The target was a DUF460 domain-containing protein from a Candidatus Aenigmatarchaeota archaeon.

Target sequence: MKTGERQILIGGIDVGLHTSIALLDLSGEIVCLDTLVHPKNSQTLDHMMDCGNVLIMSTDRAKPPSQMKKLASSISAKMILPAKNMTKKKKRLLILDFLEEEIKMNDHEKSALASAIFAYKKFRPSFKKLQDRLEKDKKPHEFERLRNELFLKMVKDINRPFRK

Starting nanobody, numbered sequentially along the chain: QVQLQESGGGLVQAGGSLRLSCAASGRTSNIVIMGWFRQAPGTEREFVAAINRGTGRTYYADSVKGRFTISIDKAKNTVYLQMNSLKPEDTAVYYCAAALSISQLESADYWGQGTQVTVSS

Backbone model:
Amino acid sequence: MKTGERQILIGGIDVGLHTSIALLDLSGEIVCLDTLVHPKNSQTLDHMMDCGNVLIMSTDRAKPPSQMKKLASSISAKMILPAKNMTKKKKRLLILDFLEEEIKMNDHEKSALASAIFAYKKFRPSFKKLQDRLEKDKKPHEFERLRNELFLKMVKDINRPFRK
Amino acid sequence: QVQLQESGGGLVQAGGSLRLSCAASGRTSNIVIMGWFRQAPGTEREFVAAINRGTGRTYYADSVKGRFTISIDKAKNTVYLQMNSLKPEDTAVYYCAAALSISQLESADYWGQGTQVTVSS
């Protein structure tokens, strides 16, 4: 089914004077990896939205910077954050595992990409389970549509308070 | 672990057209931007055109806008450069490059060996 909807994306961002943005689609392909110099928030948002519909934003900090909170709020994106700040080693290992080779990039791009990968990995097991079920049922052609629907449901539940 | 292979170069008369191809193989999920640079003897290598594999966004040097069109067949991991209204100053070796970002393309990790384009008057 072609809907005309923009591509759904998971984002990692490293905010600062040099703001780096990494965007992944739901298959785990990198759609964008860019650095903006001294961007206004509106410029950062325009850049991300030119690439697609960013529903998740992440960063390498457990406590997100206020600028990142403002960006996420502006587009109603949910935040996925690490339990503790990512070390340089953690970011390098996340990237190496994901790309399966060392590729040159600056530290800001590494932070943005590692953050996007971290967030994507929260969804990857559910996507795999769905894919395996559809292959067993001989319906692999339905995977992309149902994966997107599953992702939308999972995003709605992010940051909901727990009840005990 | 990406290999880039150019093809389609050759000799063409001024005003003519030529289509270059760049096929990527290996771990193509590690590239986002594919594009073309060119270098004529005695000059520095210059950017020509690029395309983002994920978004389809295109980038062109001012000198080629309106005459060259970059496109991609994502299923074949192949980028095409359609060159129309060719001029003698378009004569150069054309190199394919691939990178994770447009800002990294000039110093990309992956380059082809180049294909000669010669435009005769």
């Amino acid at each position: 089914m072609k809907t005309g909807e923009r591509q759904i994306l998971i984002g990692g961002i490293d905010v600062g004077l040099h703001t780096s943005i990494a965007l992944l689609d739901l298959s785990g392909e990198i759609v964008c990896l860019d650095t903006l110099v001294h961007p206004k928030n509106s410029q950062t948002l325009d850049h991300m939205m030119d690439c697609g519909n960013v529903l998740i934003m992440s960063t390498d900090r457990a406590k997100p910077p206020s600028q990142m909170k403002k960006l996420a709020s502006s587009i109603s994106a949910k935040m996925i954050l690490p339990a503790k700040n990512m070390t340089k080693k953690k970011k390098r290992l996340l990237i190496l595992d994901f790309l399966e080779e060392e590729i040159k990039m600056n530290d800001h791009e590494k932070s943005a990409l590692a953050s996007a990968i971290f967030a994507y990995k929260k969804f990857r097991p559910s996507f795999k389970k769905l894919q395996d079920r559809l292959e067993k049922d001989k319906k692999p052609h339905e995977f992309e549509r149902l994966r997107n629907e599953l992702f939308l449901k999972m995003v709605k539940d992010i940051n909901r308070p727990f009840r005990k | 672990q990406v290999q880039l292979q150019e093809s389609g170069g050759g000799l063409v008369q001024a005003g003519g057209s030529l289509r270059l191809s760049c096929a990527a193989s290996g771990r193509t999920s590690n590239i986002v931007i594919m594009g073309w640079f060119r270098q004529a003897p005695g000059t520095e290598r210059e950017f020509v055109a690029a395309i983002n594999r994920g978004t389809g966004r295109t980038y062109y040097a001012d000198s080629v806008k309106g005459r060259f069109t970059i496109s991609i067949d994502k299923a074949k991991n192949t980028v095409y450069l359609q060159m129309n209204s060719l001029k003698p100053e378009d004569t150069a070796v054309y190199y394919c490059a691939a990178a994770l970002s447009i800002s990294q393309l000039e110093s990309a990790d992956y380059w082809g060996q180049g294909t000669q384009v010669t435009v005769s008057s």

All structures and binding outcomes described here were computed, and none was measured experimentally.

Trial 1 introduced G54R in CDR2, where glycine only grazed target Gln7 and Val31. Predicted affinity improved. Arg54 formed salt bridges with target Asp25 and Glu29, hydrogen-bonded to the Ile30 backbone and lay against Val31, probably benefiting from a long, positive side chain at an acidic patch. This variant became the reference, the best design so far and the basis for further mutations.

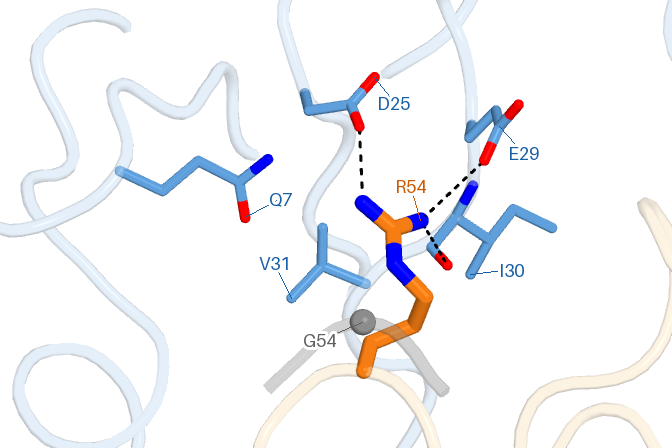
G54R near target Asp25, Glu29, Ile30 and Val31, with the old side chain gray, the new one orange and target residues blue. Only one of the repeated predictions is pictured each time, with dashes for its possible hydrogen bonds; the discussion ignores those that don't recur across predictions.

Trial 2 tested I31Y at a CDR1 position with no steady target contact. The model expected binding to rise, and the mutation was kept. Tyr31 made no steady contact either, so direct interactions did not explain the gain.

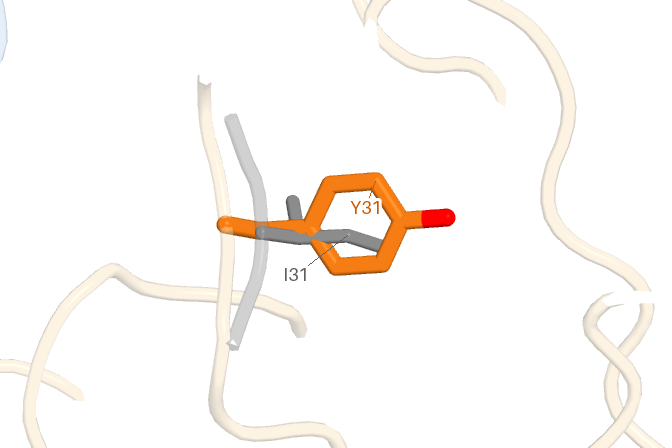
I31Y, with no target residue close enough to be drawn.

In trial 3, S101Y replaced a CDR3 serine that rested against target Leu33 and hydrogen-bonded to Glu109. The predicted consequence was greatly weakened binding, and the reference was retained. The variant could not be placed reliably on the target, suggesting that the site lacked room for a ring.

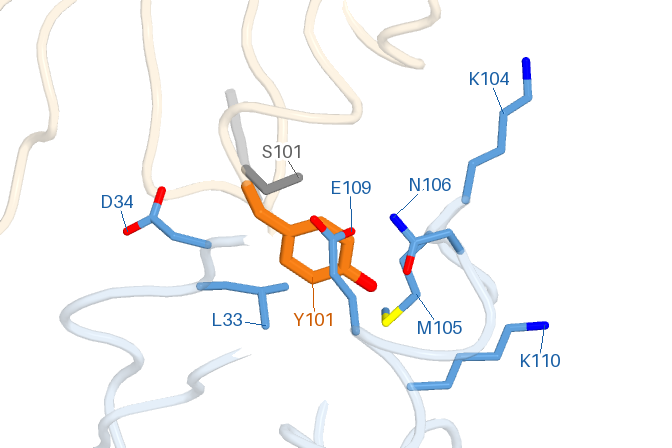
S101Y overlaid on the reference pose, near target Leu33, Met105, Asn106 and Glu109.

Trial 4 put glutamate in place of the same serine (S101E). Its predicted affinity came out far behind that of the reference, with no dependable binding geometry. Added length and a negative charge beside target Glu109 were both plausible causes.

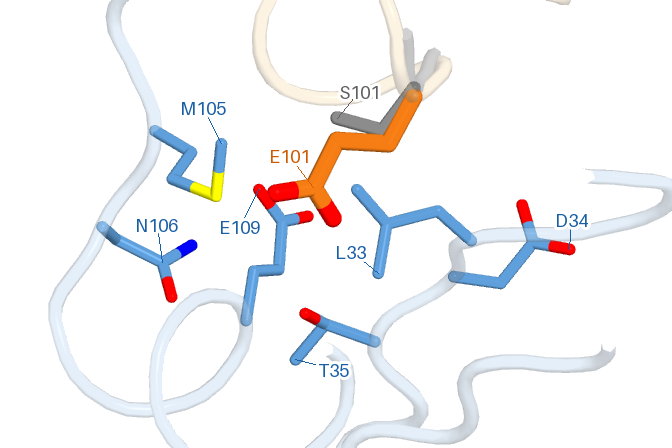
S101E overlaid on the reference pose, near target Leu33, Asp34 and Glu109.

Trial 5 combined I102R/S107D in CDR3, where Ile102 brushed target Leu33 and Asp34, and Ser107 brushed target Lys104. The variant was predicted to engage the target about as tightly as the reference and was not adopted. Arg102 found no steady partner, while Asp107 gained a salt bridge and backbone hydrogen bond with target Lys104. An exposed ion pair may add little because it competes with water.

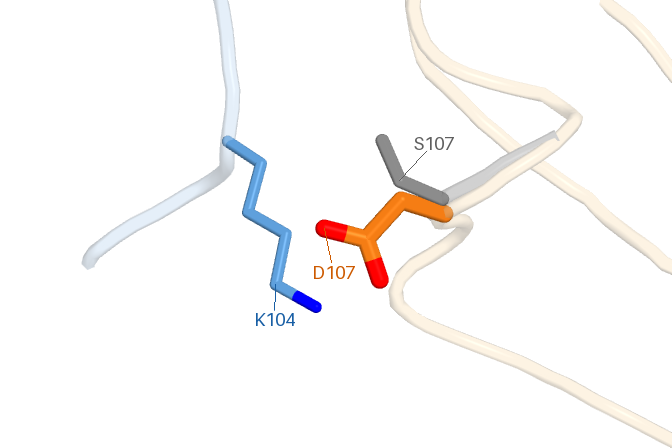
S107D beside target Lys104.

Trial 6 tested V32I/R54G. Val32 in CDR1 contacted target Ile30, and Arg54 engaged target Gln7, Asp25, Ile30 and Val31. The pair was strongly detrimental to predicted binding and was discarded. No reliable complex emerged. Loss of the arginine contacts probably contributed, although the two mutations were not separated.

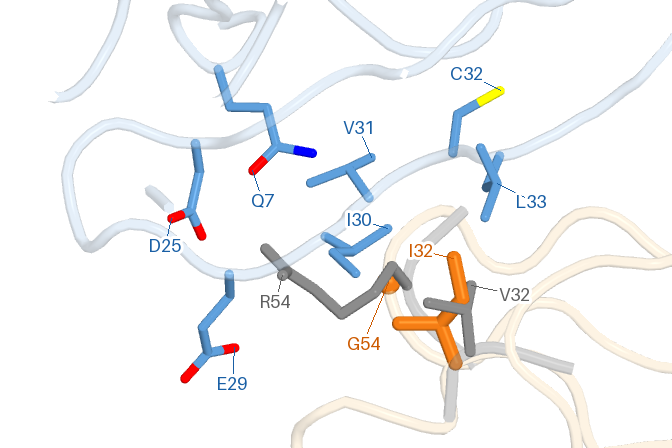
V32I/R54G near target Asp25, Glu29, Ile30 and Val31.

Trial 7 introduced L100V/I102P in CDR3. Leu100 sat against target Ile30, Leu33 and Ile103, whereas Ile102 was peripheral. Predicted affinity was severely compromised, and the reference stood. The binder's placement was uncertain. Proline may have distorted the loop, or the shorter valine may have left a gap.

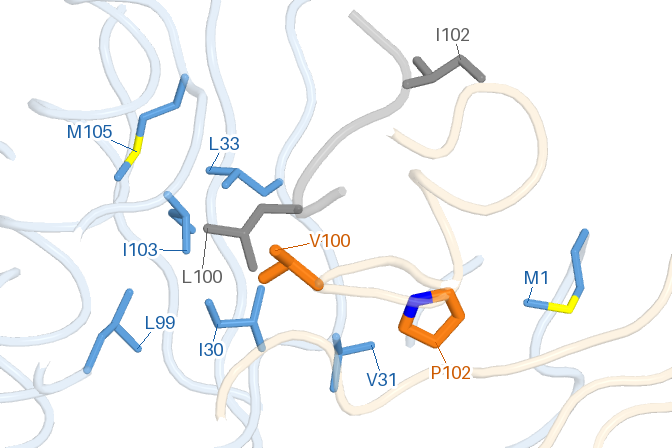
L100V/I102P near target Ile30, Leu33 and Ile103.

Trial 8 paired V32I/L100V, altering two side chains that both touched target Ile30. The model expected binding to rise, and the variant became the reference. Ile32 reached target Cys32 as well as Ile30, while Val100 contacted target Leu33, Ile103 and Met105. Binder Tyr31 also gained a hydrogen bond to target Glu101. Enlarging one side chain while shortening the other may have improved the hydrophobic fit. The result pointed to R54G and I102P as the likelier liabilities in the two preceding trials.

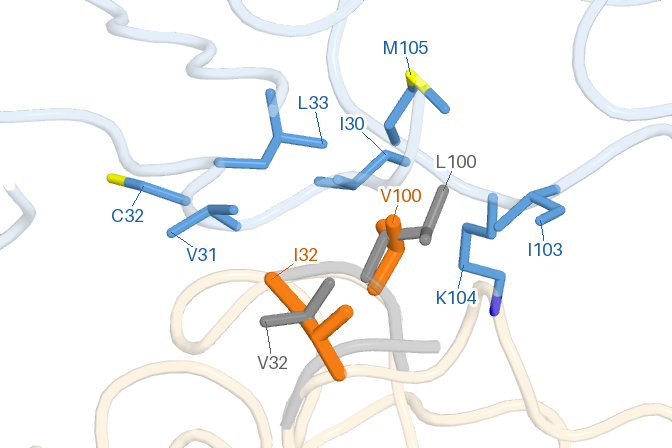
V32I/L100V near target Ile30, Cys32, Leu33, Ile103 and Met105.

Trial 9 tested T55I/Q104V. Thr55 in CDR2 lay against target Cys51, and Gln104 in CDR3 against target Lys104 and Met105. Predicted binding strengthened, and both mutations were carried forward. The new side chains kept the same partners, and binder Ser103 gained a hydrogen bond to target Asn106. Nonpolar groups probably suited these packing contacts better than polar ones, but neither mutation could be credited alone.

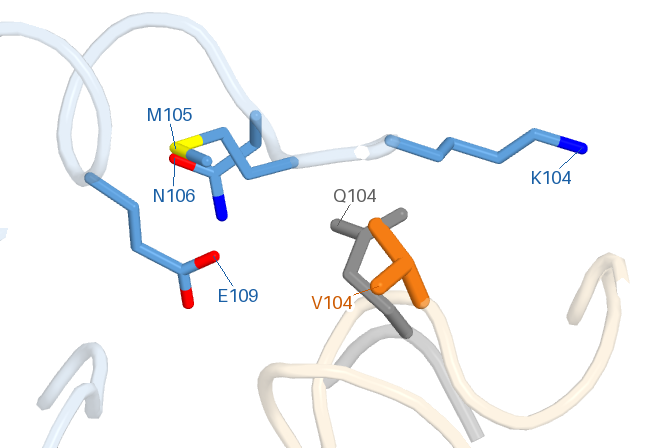
Q104V near target Lys104 and Met105.

Trial 10 repeated S101Y on the updated reference, where Ser101 still contacted target Leu33 and Glu109. Predicted affinity came out far behind, and serine was retained. Again no trustworthy complex was obtained, suggesting that the intervening mutations had not made room for tyrosine.

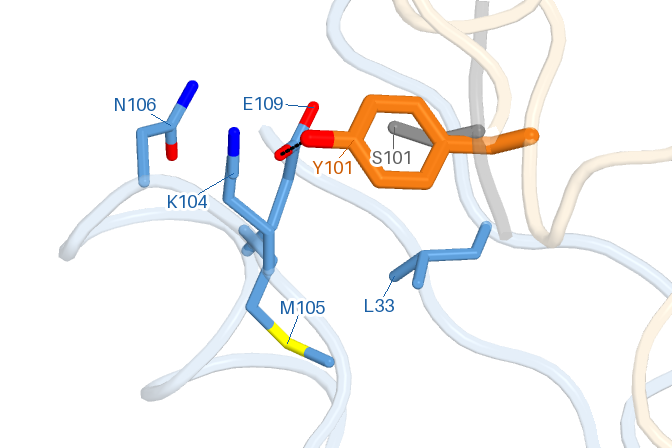
S101Y near target Leu33, Met105, Asn106 and Glu109.

Trial 11 introduced R54K/I102D. Arg54 engaged target Asp25, Ile30 and Val31, and Ile102 grazed target Asp34. The variant was predicted to bind much less tightly than the reference and was set aside. Its orientation on the target was unresolved. Lysine preserves charge but may not reproduce arginine's hydrogen bonds, and Asp102 may have been repelled by target Asp34.

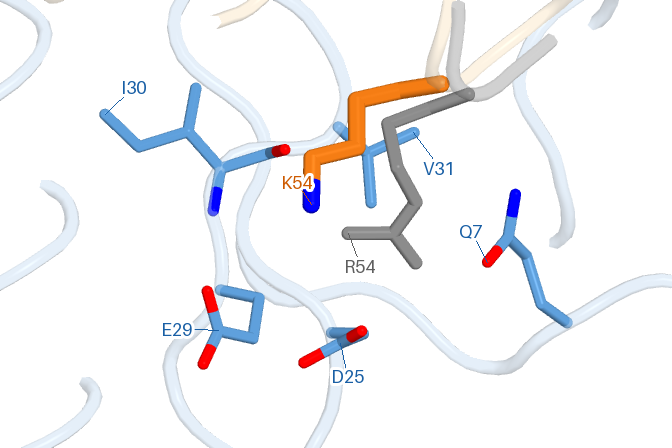
R54K overlaid on the reference pose, near target Asp25, Glu29, Ile30 and Val31.

Trial 12 tested R57Y/S101L. Arg57 in CDR2 formed salt bridges with target Asp34 and Asp50 and both hydrogen-bonded to and lay against His47; Ser101 contacted target Leu33 and Glu109. The combination was highly detrimental to predicted binding and was not kept. Tyr57 had no steady partner, and Leu101 touched both of the serine's partners without supplying its hydrogen bond. Either loss of polar contacts could have contributed.

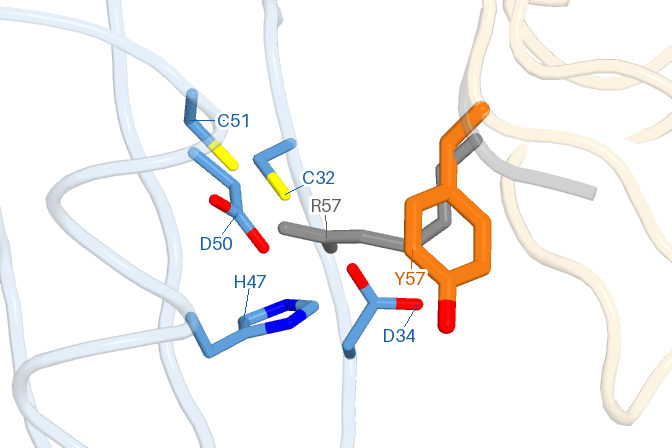
R57Y near target Asp34, His47 and Asp50.

Trial 13 introduced V100I/I102V, where Val100 met target Leu33, Ile103 and Met105, and Ile102 skimmed target Asp34. Predicted affinity was essentially unaltered, as was the choice of reference. Ile100 additionally reached target Ile30, while Val102 remained peripheral. The hydrophobic patch apparently accommodated either branched residue at binder position 100.

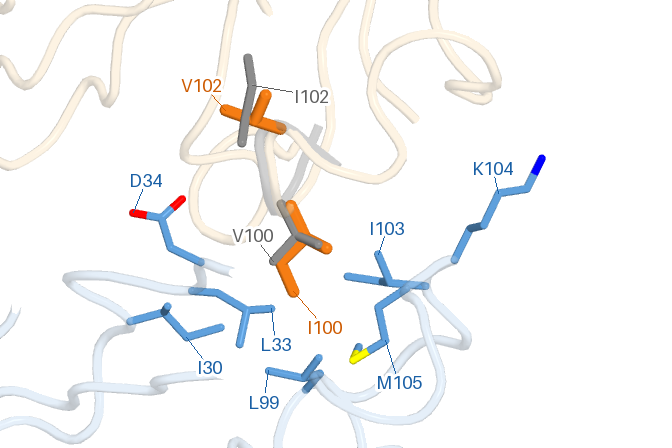
V100I/I102V near target Ile30, Leu33, Asp34, Ile103 and Met105.

Trial 14 combined R57E/S103G. Arg57 engaged target Asp34, His47 and Asp50, and Ser103 hydrogen-bonded to target Asn106 and Glu109. The model expected binding to fall, and the pair was dropped. Glu57 brought a like charge close to target Asp34, and Gly103 lost the serine's hydrogen bonds. Both effects were plausibly unfavorable, although the decline was smaller than with R57Y/S101L.

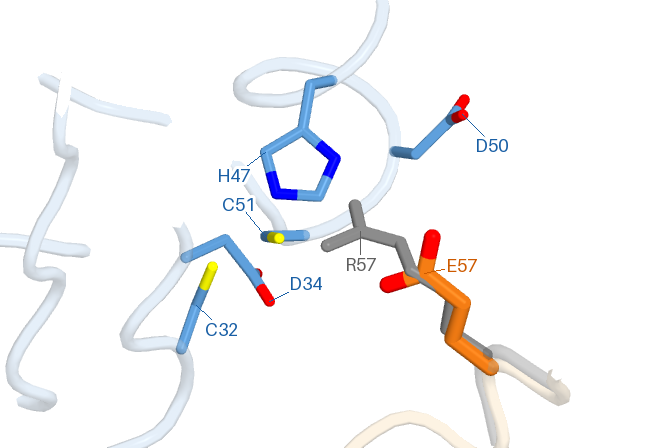
R57E near target Asp34, His47 and Asp50.

In trial 15, Y31H replaced a tyrosine that now hydrogen-bonded to target Glu101 and rested against it and Ile103. Predicted binding was preserved, and tyrosine stayed in the reference. His31 only skimmed those residues, implying that the tyrosine's specific contacts were dispensable.

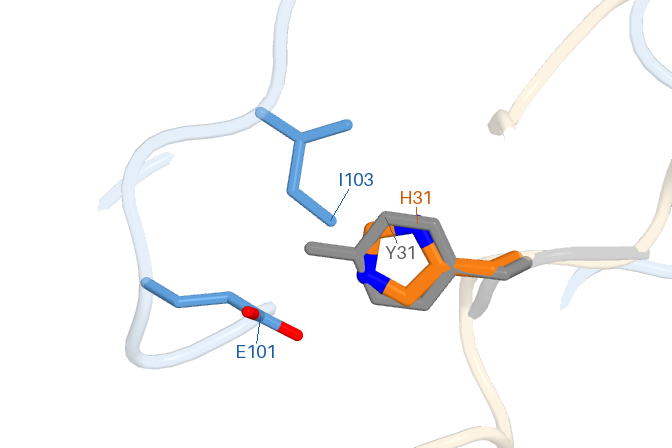
Y31H near target Glu101 and Ile103.

Trial 16 tested I32W, where isoleucine contacted target Ile30 and Cys32. Predicted affinity came out far behind the reference, which was retained. Trp32 still touched target Ile30 and hydrogen-bonded to its backbone, but lost the Cys32 contact, while binder Arg54 lost its own bond to that backbone. The large ring probably disturbed a site better suited to compact aliphatic residues.

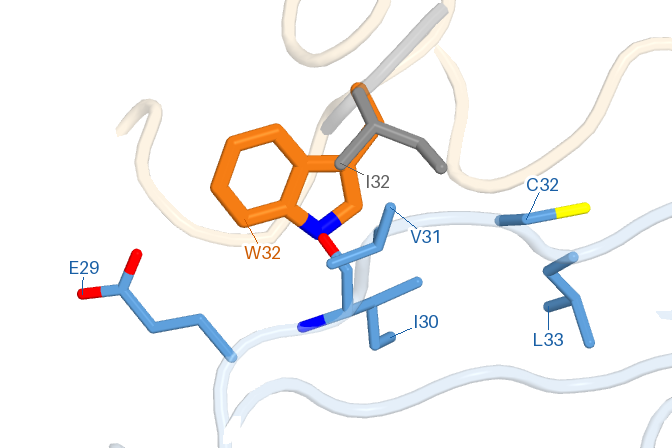
I32W near target Ile30, Val31 and Cys32.

Trial 17 introduced R27I in CDR1, where arginine made only marginal contact with target Leu99 and Glu100. The variant was predicted to bind about as tightly as the reference and was not adopted. Ile27 had no steady partner, and binder Thr28 replaced Tyr31 in contacting target Glu101. This edge of the interface appeared to allow alternative arrangements.

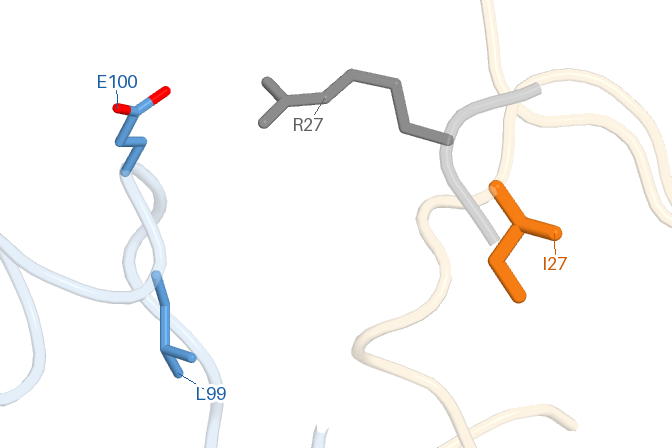
R27I near target Leu99 and Glu100.

Trial 18 tested S107N at a position forming a backbone hydrogen bond with target Lys104. The mutation was neutral for predicted binding and was not retained. Asn107 kept that bond, consistent with an interaction largely independent of the side chain.

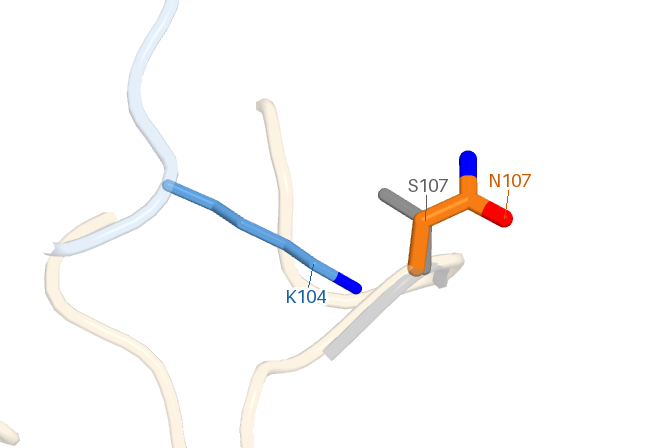
S107N beside target Lys104.

The best design overall came from trial 9 and carried I31Y/V32I/G54R/T55I/L100V/Q104V. It was predicted to bind far better than the starting nanobody, with a confidently modelled interface.

Final sequence: QVQLQESGGGLVQAGGSLRLSCAASGRTSNYIIMGWFRQAPGTEREFVAAINRRIGRTYYADSVKGRFTISIDKAKNTVYLQMNSLKPEDTAVYYCAAAVSISVLESADYWGQGTQVTVSS

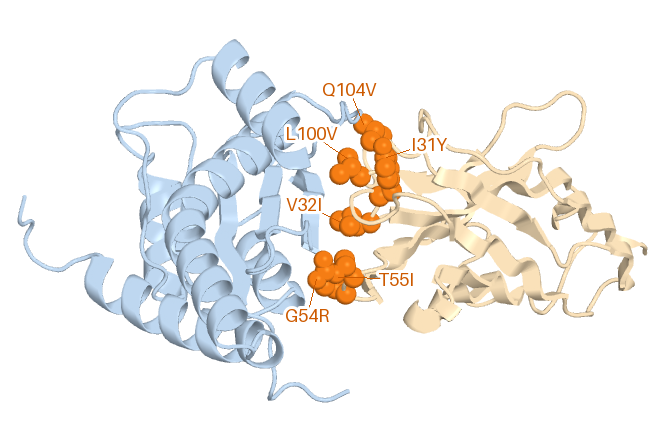
The final complex, with the target pale blue, the binder pale orange and side chains differing from the start shown as orange spheres.

The predictions favored a binder with compact hydrophobic side chains supported by well-placed polar ones. The preferred packing set comprised Ile32 against target Ile30 and Cys32, valine or isoleucine at position 100 against target Leu33, Ile103 and Met105, Ile55 against target Cys51, and Val104 against target Lys104 and Met105. Arginine was favored at binder position 54, facing target Asp25 and the Ile30 backbone, and at position 57, facing target Asp34, His47 and Asp50, although the latter was only varied in paired mutations. Binder position 101 favored a small hydrogen-bonding serine beside target Glu109, supported by neighboring Ser103. Positions 27, 31 and 107 tolerated the alternatives tried in place of their final residues.

The predictions argued most directly against tryptophan at binder position 32 and tyrosine or glutamate at 101. With less certainty, because these were paired mutations, they also disfavored replacing either arginine, placing leucine at 101 or glycine at 103, and introducing proline or aspartate at 102.